Nanobody variants against a bacterial COQ10 START domain protein

The target was a bacterial coenzyme Q-binding protein COQ10 START domain-containing protein.

Target sequence: MSDHANQRRIIRASPQRCFDMVSDVEKLSEWTDDIKEVKVLVRDDNGRPGDVSFRAAAMGRSTNYTLRYSYGSNPLRISWRLIESDLIQRMNGDYEFHPSGEDATETEVVYDLDVDLLVRLPGFVKRRAESKIVHAAVDDLKERLEAKSR

Starting nanobody, numbered sequentially along the chain: QVQLVESGGGLVQTGGSLRLSCAASGRTSDLFAMGWFRQAPGKEREFVSSIKIYVPTTFYANSVKGRFTISRDNAKNTVYLQMNSLKAEDTAVYYCAATDSIFFESDNEKNYDYWGQGTQVTVSS

The two are predicted to dock like this:
């Protein structure tokens, strides 16, 4: 296996709210400037995103990749794997949303990412990039979920 | 964690040349790309040029292509911008910028995490 990153955070939101926020992939470009465009190509029987195409910033330019999503329960889980890209050989990962606290009003979010790029990069560069993205993604999720309700 | 210090700005006549330097210090092994942005009075900051460190590729804004050359001295963690055939519209504060992420677009200033204080370039007619 190539480079691998893992992040854990307690978020003051229920597992379902965390799951719903992450699964709303069409709003991801509102969270980060790195994702420029999101297109849901196929939805599953429950109306959830299945195959999703992304245009994002990488290596000084835009790049496209397509992820195939799958969903689980106990704990609530969103997993993906790469099915098409011009720059990435493998991009697999998941969010797990573990209930936390006495009444499950909080979540321990576990984010795990496995990336292998088609370009030659030193391993420490790949690991640092994965760690930065995972760290920022979880922190951004926490900020959005813990912000004041409207 | 990373500090950037620009130098080499100044006053130059139209058609002249100037060389800017940006020295990086701190956790410089973390850097993936370095580059230059500029801001003229009353205008938004705009991309000039950038260079990737581990996969050497250079990028230029169309307005400077053919006139400006970016280069890097790996031993000194220093990036240079050679500016030739200078025009009045090149007058601006030039900022060095850097990112430690592979997830960036060259001309998107929001993708750069570290910034210098800037150096003034003035092109007189």

All complexes were modelled, and the binding outcomes are predictions rather than measurements.

1. The E109P change seemed to help predicted binding. Neither glutamate nor proline at this CDR3 position made steady contact with the target, and the binder's Asp30 stopped packing against target Arg128. The contacts did not explain the gain, though proline may have stiffened the loop. The mutation was carried forward.

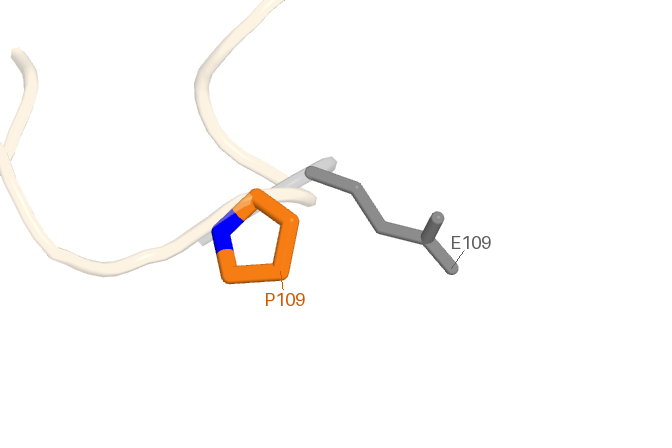
E109P, with no target residue near enough to draw; close-ups show the old side chain in gray, the new one in orange and target residues in blue. Throughout, dashed lines are the polar contacts of just the one model drawn; the description keeps to bonds found in a majority of the models.

2. With S29K and F104L in place, the binder was predicted to bind far more loosely. Ser29 in CDR1 had only grazed target Phe124, while Phe104 in CDR3 had packed against target Met59 and Gly60 and formed backbone hydrogen bonds along that stretch. The variant could not be placed reliably on the target, so its contacts were unknown. It was dropped.

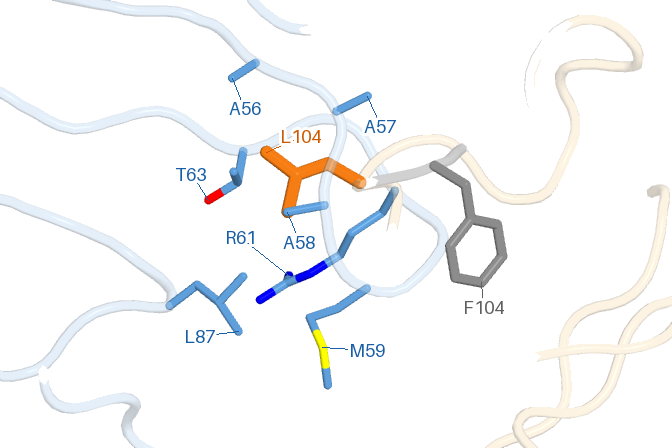
F104L, with the variant laid onto the earlier design's pose, near target Ala57, Ala58, Met59 and Arg61.

3. For F103L with F104L, modelled binding was again far looser than in the best design so far, with no dependable pose. The binder's Phe103 had rested against target Asp34 and the helix residues Ala129 and Ile133. F104L was common to this variant and the previous one, suggesting a need for the flat ring at 104, but it was never tested alone. Neither mutation was kept.

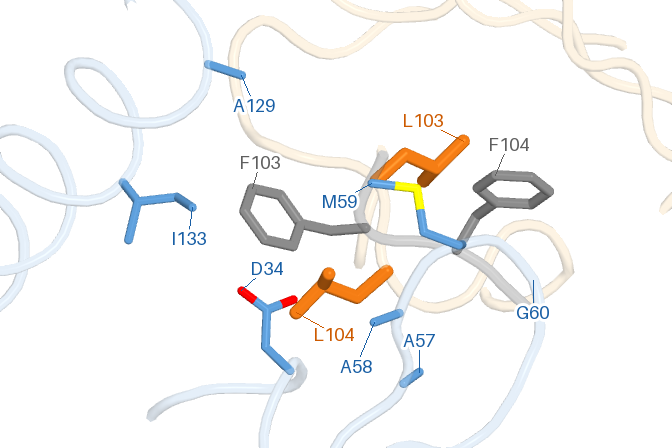
F103L and F104L near target Asp34, Met59, Gly60, Ala129 and Ile133.

4. The predicted result for K52L with S106A was an improvement. In CDR2, Leu52 still packed against target Met59 but gave up the lysine's hydrogen bond to its backbone. In CDR3, Ala106 lost the serine's side-chain hydrogen bond to target Gly60 while keeping the backbone bond and packing. Nonpolar groups may have been cheaper to bury here, although the two effects could not be separated. Both mutations were carried forward.

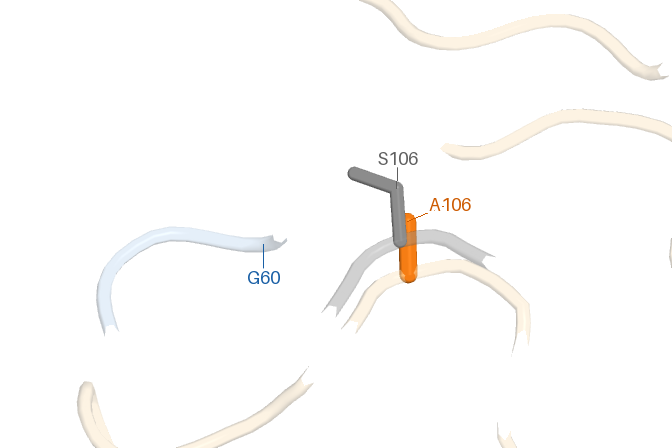
S106A beside target Gly60.

5. V55A made predicted binding weaker. Val55 in CDR2 had brushed target Met59, Val119, Arg120 and Leu121, and alanine reached only the last two. Even this light cover over a largely hydrophobic patch apparently mattered, and valine stayed.

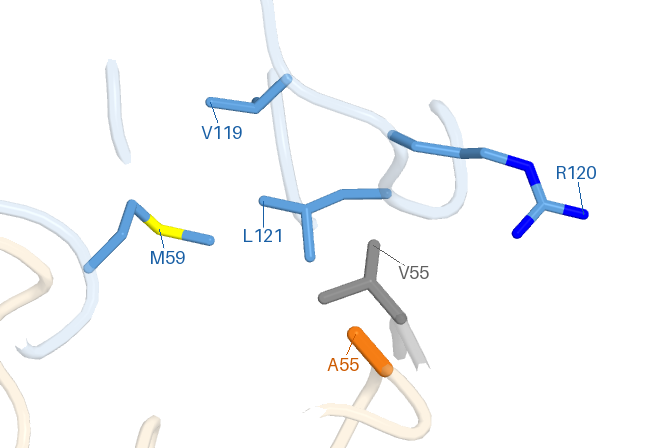
V55A near target Met59, Val119, Arg120 and Leu121.

6. The Y54I change seemed to hurt modelled binding badly. Tyr54 in CDR2 had lain against target Pro122, Phe124 and Val125, where a loop meets a helix, whereas isoleucine only skimmed Val125. The binder's Phe32 also lost target Leu121 and Val125, and new CDR3 contacts did not compensate. A broad ring probably held this side of the interface in position. Tyrosine stayed.

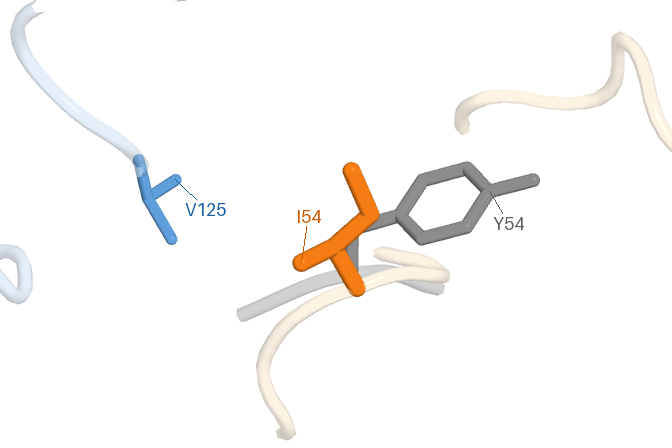
Y54I near target Val125, with the old binder laid onto the new pose.

7. Once I102F and E105D were introduced into CDR3, the binder was predicted to bind more loosely. Ile102 had sat between target Met59 and Ala129. Phenylalanine kept the backbone hydrogen bond to Met59 and reached target Ala58, Leu117, Val119 and Ile133, but left Ala129, while the binder's Tyr54 lost target Phe124. The shorter Asp105 kept the salt bridge to target Lys36 but lost Arg61 and Ser62. The variant was dropped.

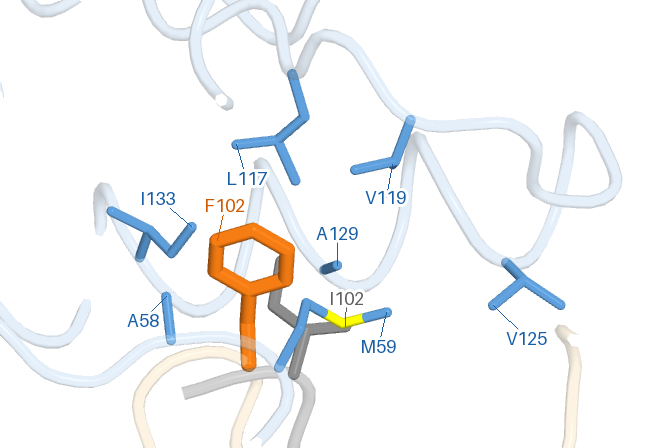
I102F among target Ala58, Met59, Leu117, Val119, Ala129 and Ile133.

8. As for F32V with E105D, predicted binding was about the same as in the best design so far. Phe32 in CDR1 had packed against target Met59, Leu121 and Val125, while valine barely reached Val125. Asp105 held only its salt bridge to target Lys36. These lost contacts seemed dispensable, pointing to I102F as the likelier cause of the previous setback. Neither mutation was adopted.

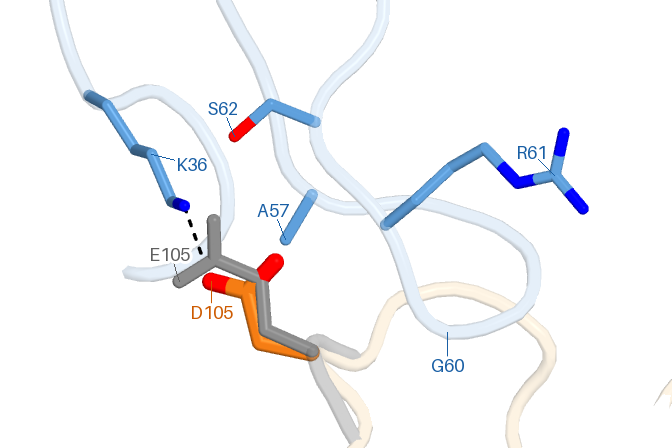
E105D near target Lys36, Ala57, Arg61 and Ser62.

9. I102L with N111F was a neutral change in the predictions. Leu102 kept the backbone bond to target Met59 and the contact with Ala129, but packed against Leu121 in place of Met59. Phe111 in CDR3 settled against target Asp33, Asp34 and Ala57, where asparagine had only grazed Ala57. The added contact, largely with acidic residues, brought no net gain, and the variant was set aside.

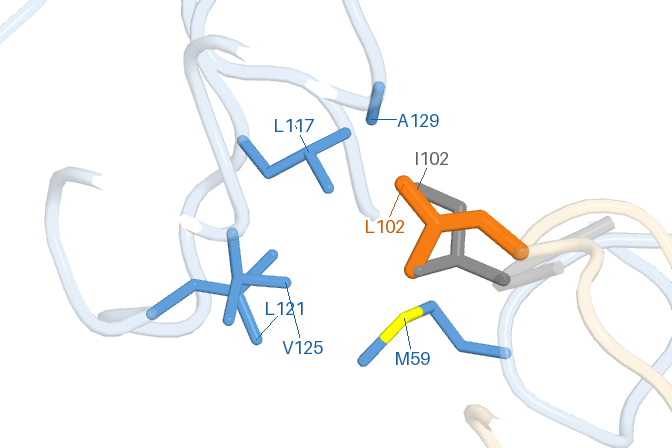
I102L near target Met59, Leu121 and Ala129.

10. D30E with I102W made predicted binding weaker. Glu30 in CDR1 packed against target Arg128 but lacked the aspartate's salt bridge. Trp102 kept the backbone bond to target Met59 and spread across Val115, Leu117, Leu121, Ala129 and Ile133. As with phenylalanine, a ring at 102 may have been too bulky, though the lost salt bridge could also have been responsible. Both were dropped.

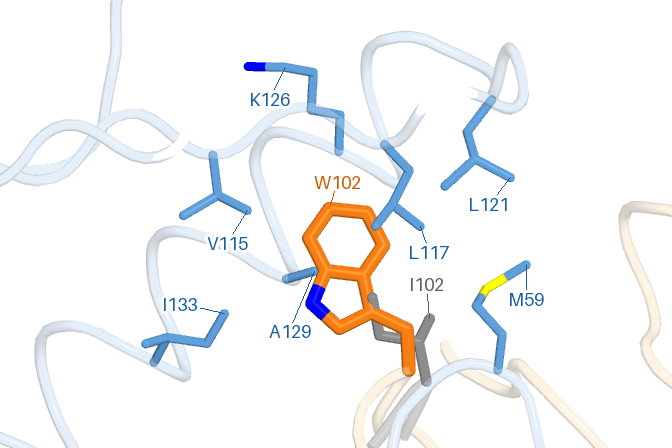
I102W among target Met59, Val115, Leu117, Leu121, Ala129 and Ile133.

11. The F32K and T57Y changes seemed to hurt predicted binding. Lys32 made no lasting contact, and Tyr57 in CDR2 brushed target Met59 and Leu121, whereas threonine had brushed Arg61. The binder's Tyr54 came away from target Pro122, Phe124 and Val125. Since valine had been tolerated at 32, a charge beside this hydrophobic patch was a plausible cause, as was the added bulk at 57. Neither was kept.

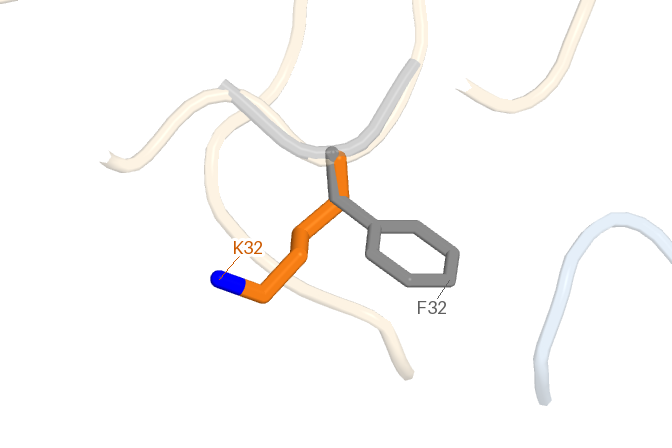
F32K, with the old binder laid onto the new pose and no target residue near enough to draw.

12. With Y54W and T57A, the binder was expected to bind about as before. Trp54 covered target Pro122, Phe124 and Val125 just as tyrosine had, supporting the need for an aromatic face there. Ala57 lost the threonine's faint contact with target Arg61, and the binder's Val55 now packed against target Met59. The variant was not adopted.

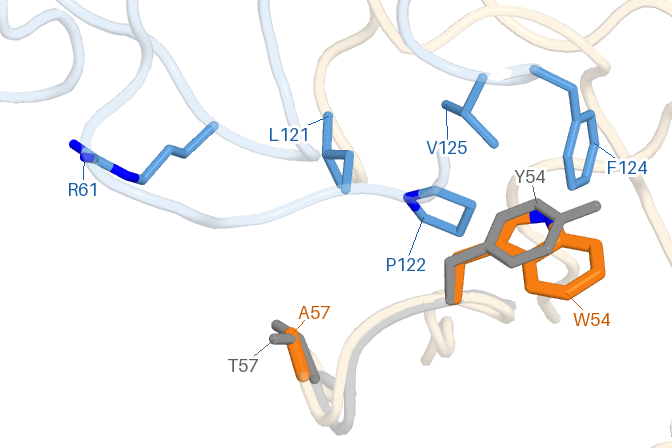
Y54W and T57A near target Arg61, Pro122, Phe124 and Val125.

13. For I102L with A106I, modelled binding was looser than in the best design so far. Leu102 kept its backbone bond to target Met59 and packed against Met59, Leu117 and Ala129. Ile106 still touched target Gly60 but lost the backbone hydrogen bond to it. Leucine at 102 had been tolerated earlier, so the bulky branch at 106 was the likelier problem. Both were dropped.

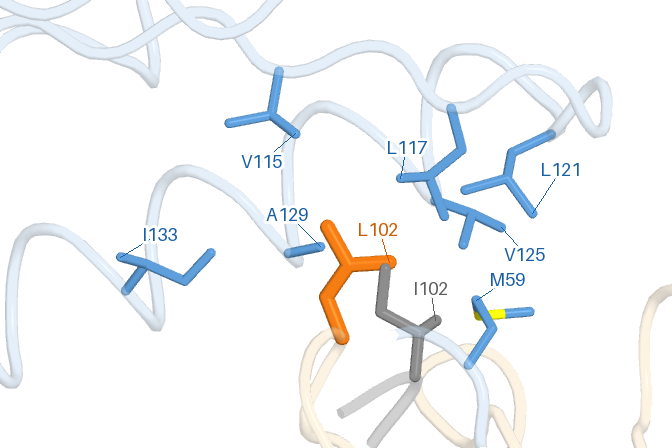
I102L near target Met59, Leu117 and Ala129.

14. The predicted result for S29Y with D100Y was an improvement. Tyr29 only grazed target Phe124, much as serine had. In CDR3, Tyr100 gave up the aspartate's salt bridge and backbone hydrogen bond to target Lys132, and its backbone bonded to target Arg128 instead. The contacts did not account for the gain or show which mutation supplied it. Both were carried forward.

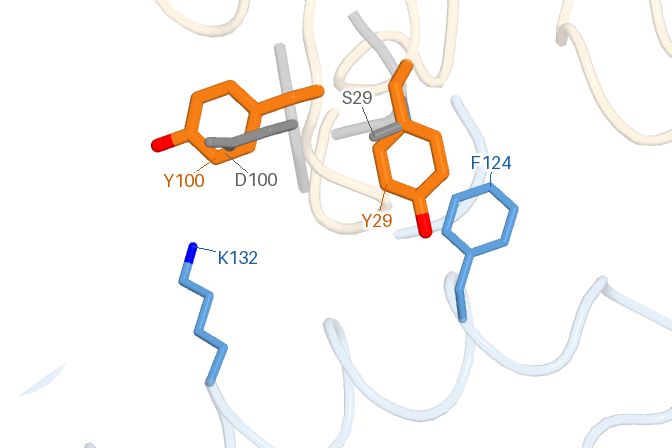
S29Y and D100Y near target Phe124 and Lys132.

15. F104W with A106T made predicted binding far weaker. Trp104 held on to target Gly60 but lost the packing against Met59 and the backbone bond to Ala58. The binder's Leu52 also lost target Met59, while Thr106 kept the alanine's contacts. The larger ring probably fitted this loop poorly, although threonine may have contributed. The variant was dropped.

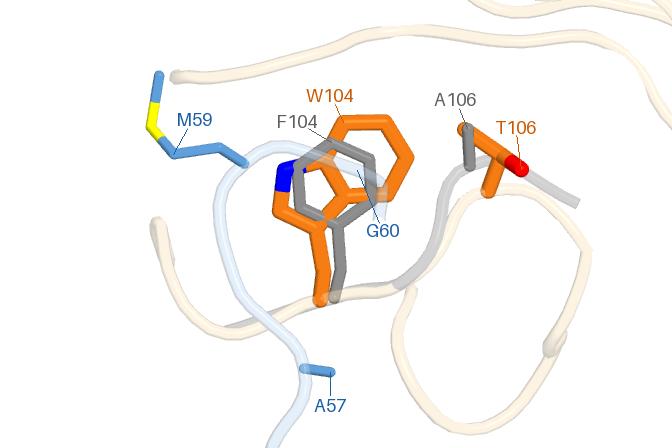
F104W and A106T near target Ala57, Met59 and Gly60.

The best design overall was variant 14, carrying S29Y, K52L, D100Y, S106A and E109P. It was predicted to bind far better than the start, with a confidently modelled interface.

Final sequence: QVQLVESGGGLVQTGGSLRLSCAASGRTYDLFAMGWFRQAPGKEREFVSSILIYVPTTFYANSVKGRFTISRDNAKNTVYLQMNSLKAEDTAVYYCAATYSIFFEADNPKNYDYWGQGTQVTVSS

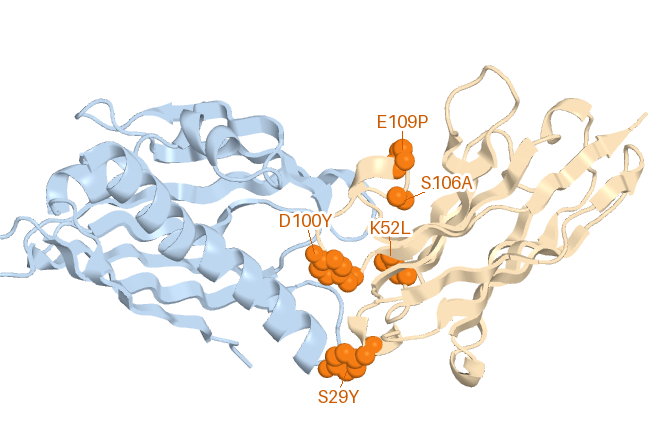
The final complex, with the target in pale blue, the binder in pale orange and side chains that differ from the start as orange spheres.

Against this target, the predictions favored a CDR3 whose backbone at 102, 104 and 106 hydrogen-bonded to target Ala58, Met59 and Gly60. That arrangement went with isoleucine or leucine at 102, phenylalanine at 104 and a small alanine at 106. Alongside it, the binder's Phe103 lay against the target helix, and an acidic residue at 105 paired with target Lys36. The other anchor was an aromatic residue at 54 over target Pro122, Phe124 and Val125, with nonpolar side chains nearby at 32, 52 and 55. The binder's Asp30 kept its salt bridge to target Arg128, but the one to target Lys132 proved dispensable.

The predictions disfavored isoleucine at 54 and alanine at 55. On the less certain evidence of paired mutations, they also argued against replacing Phe104, placing a ring at 102, branching at 106 or putting lysine at 32.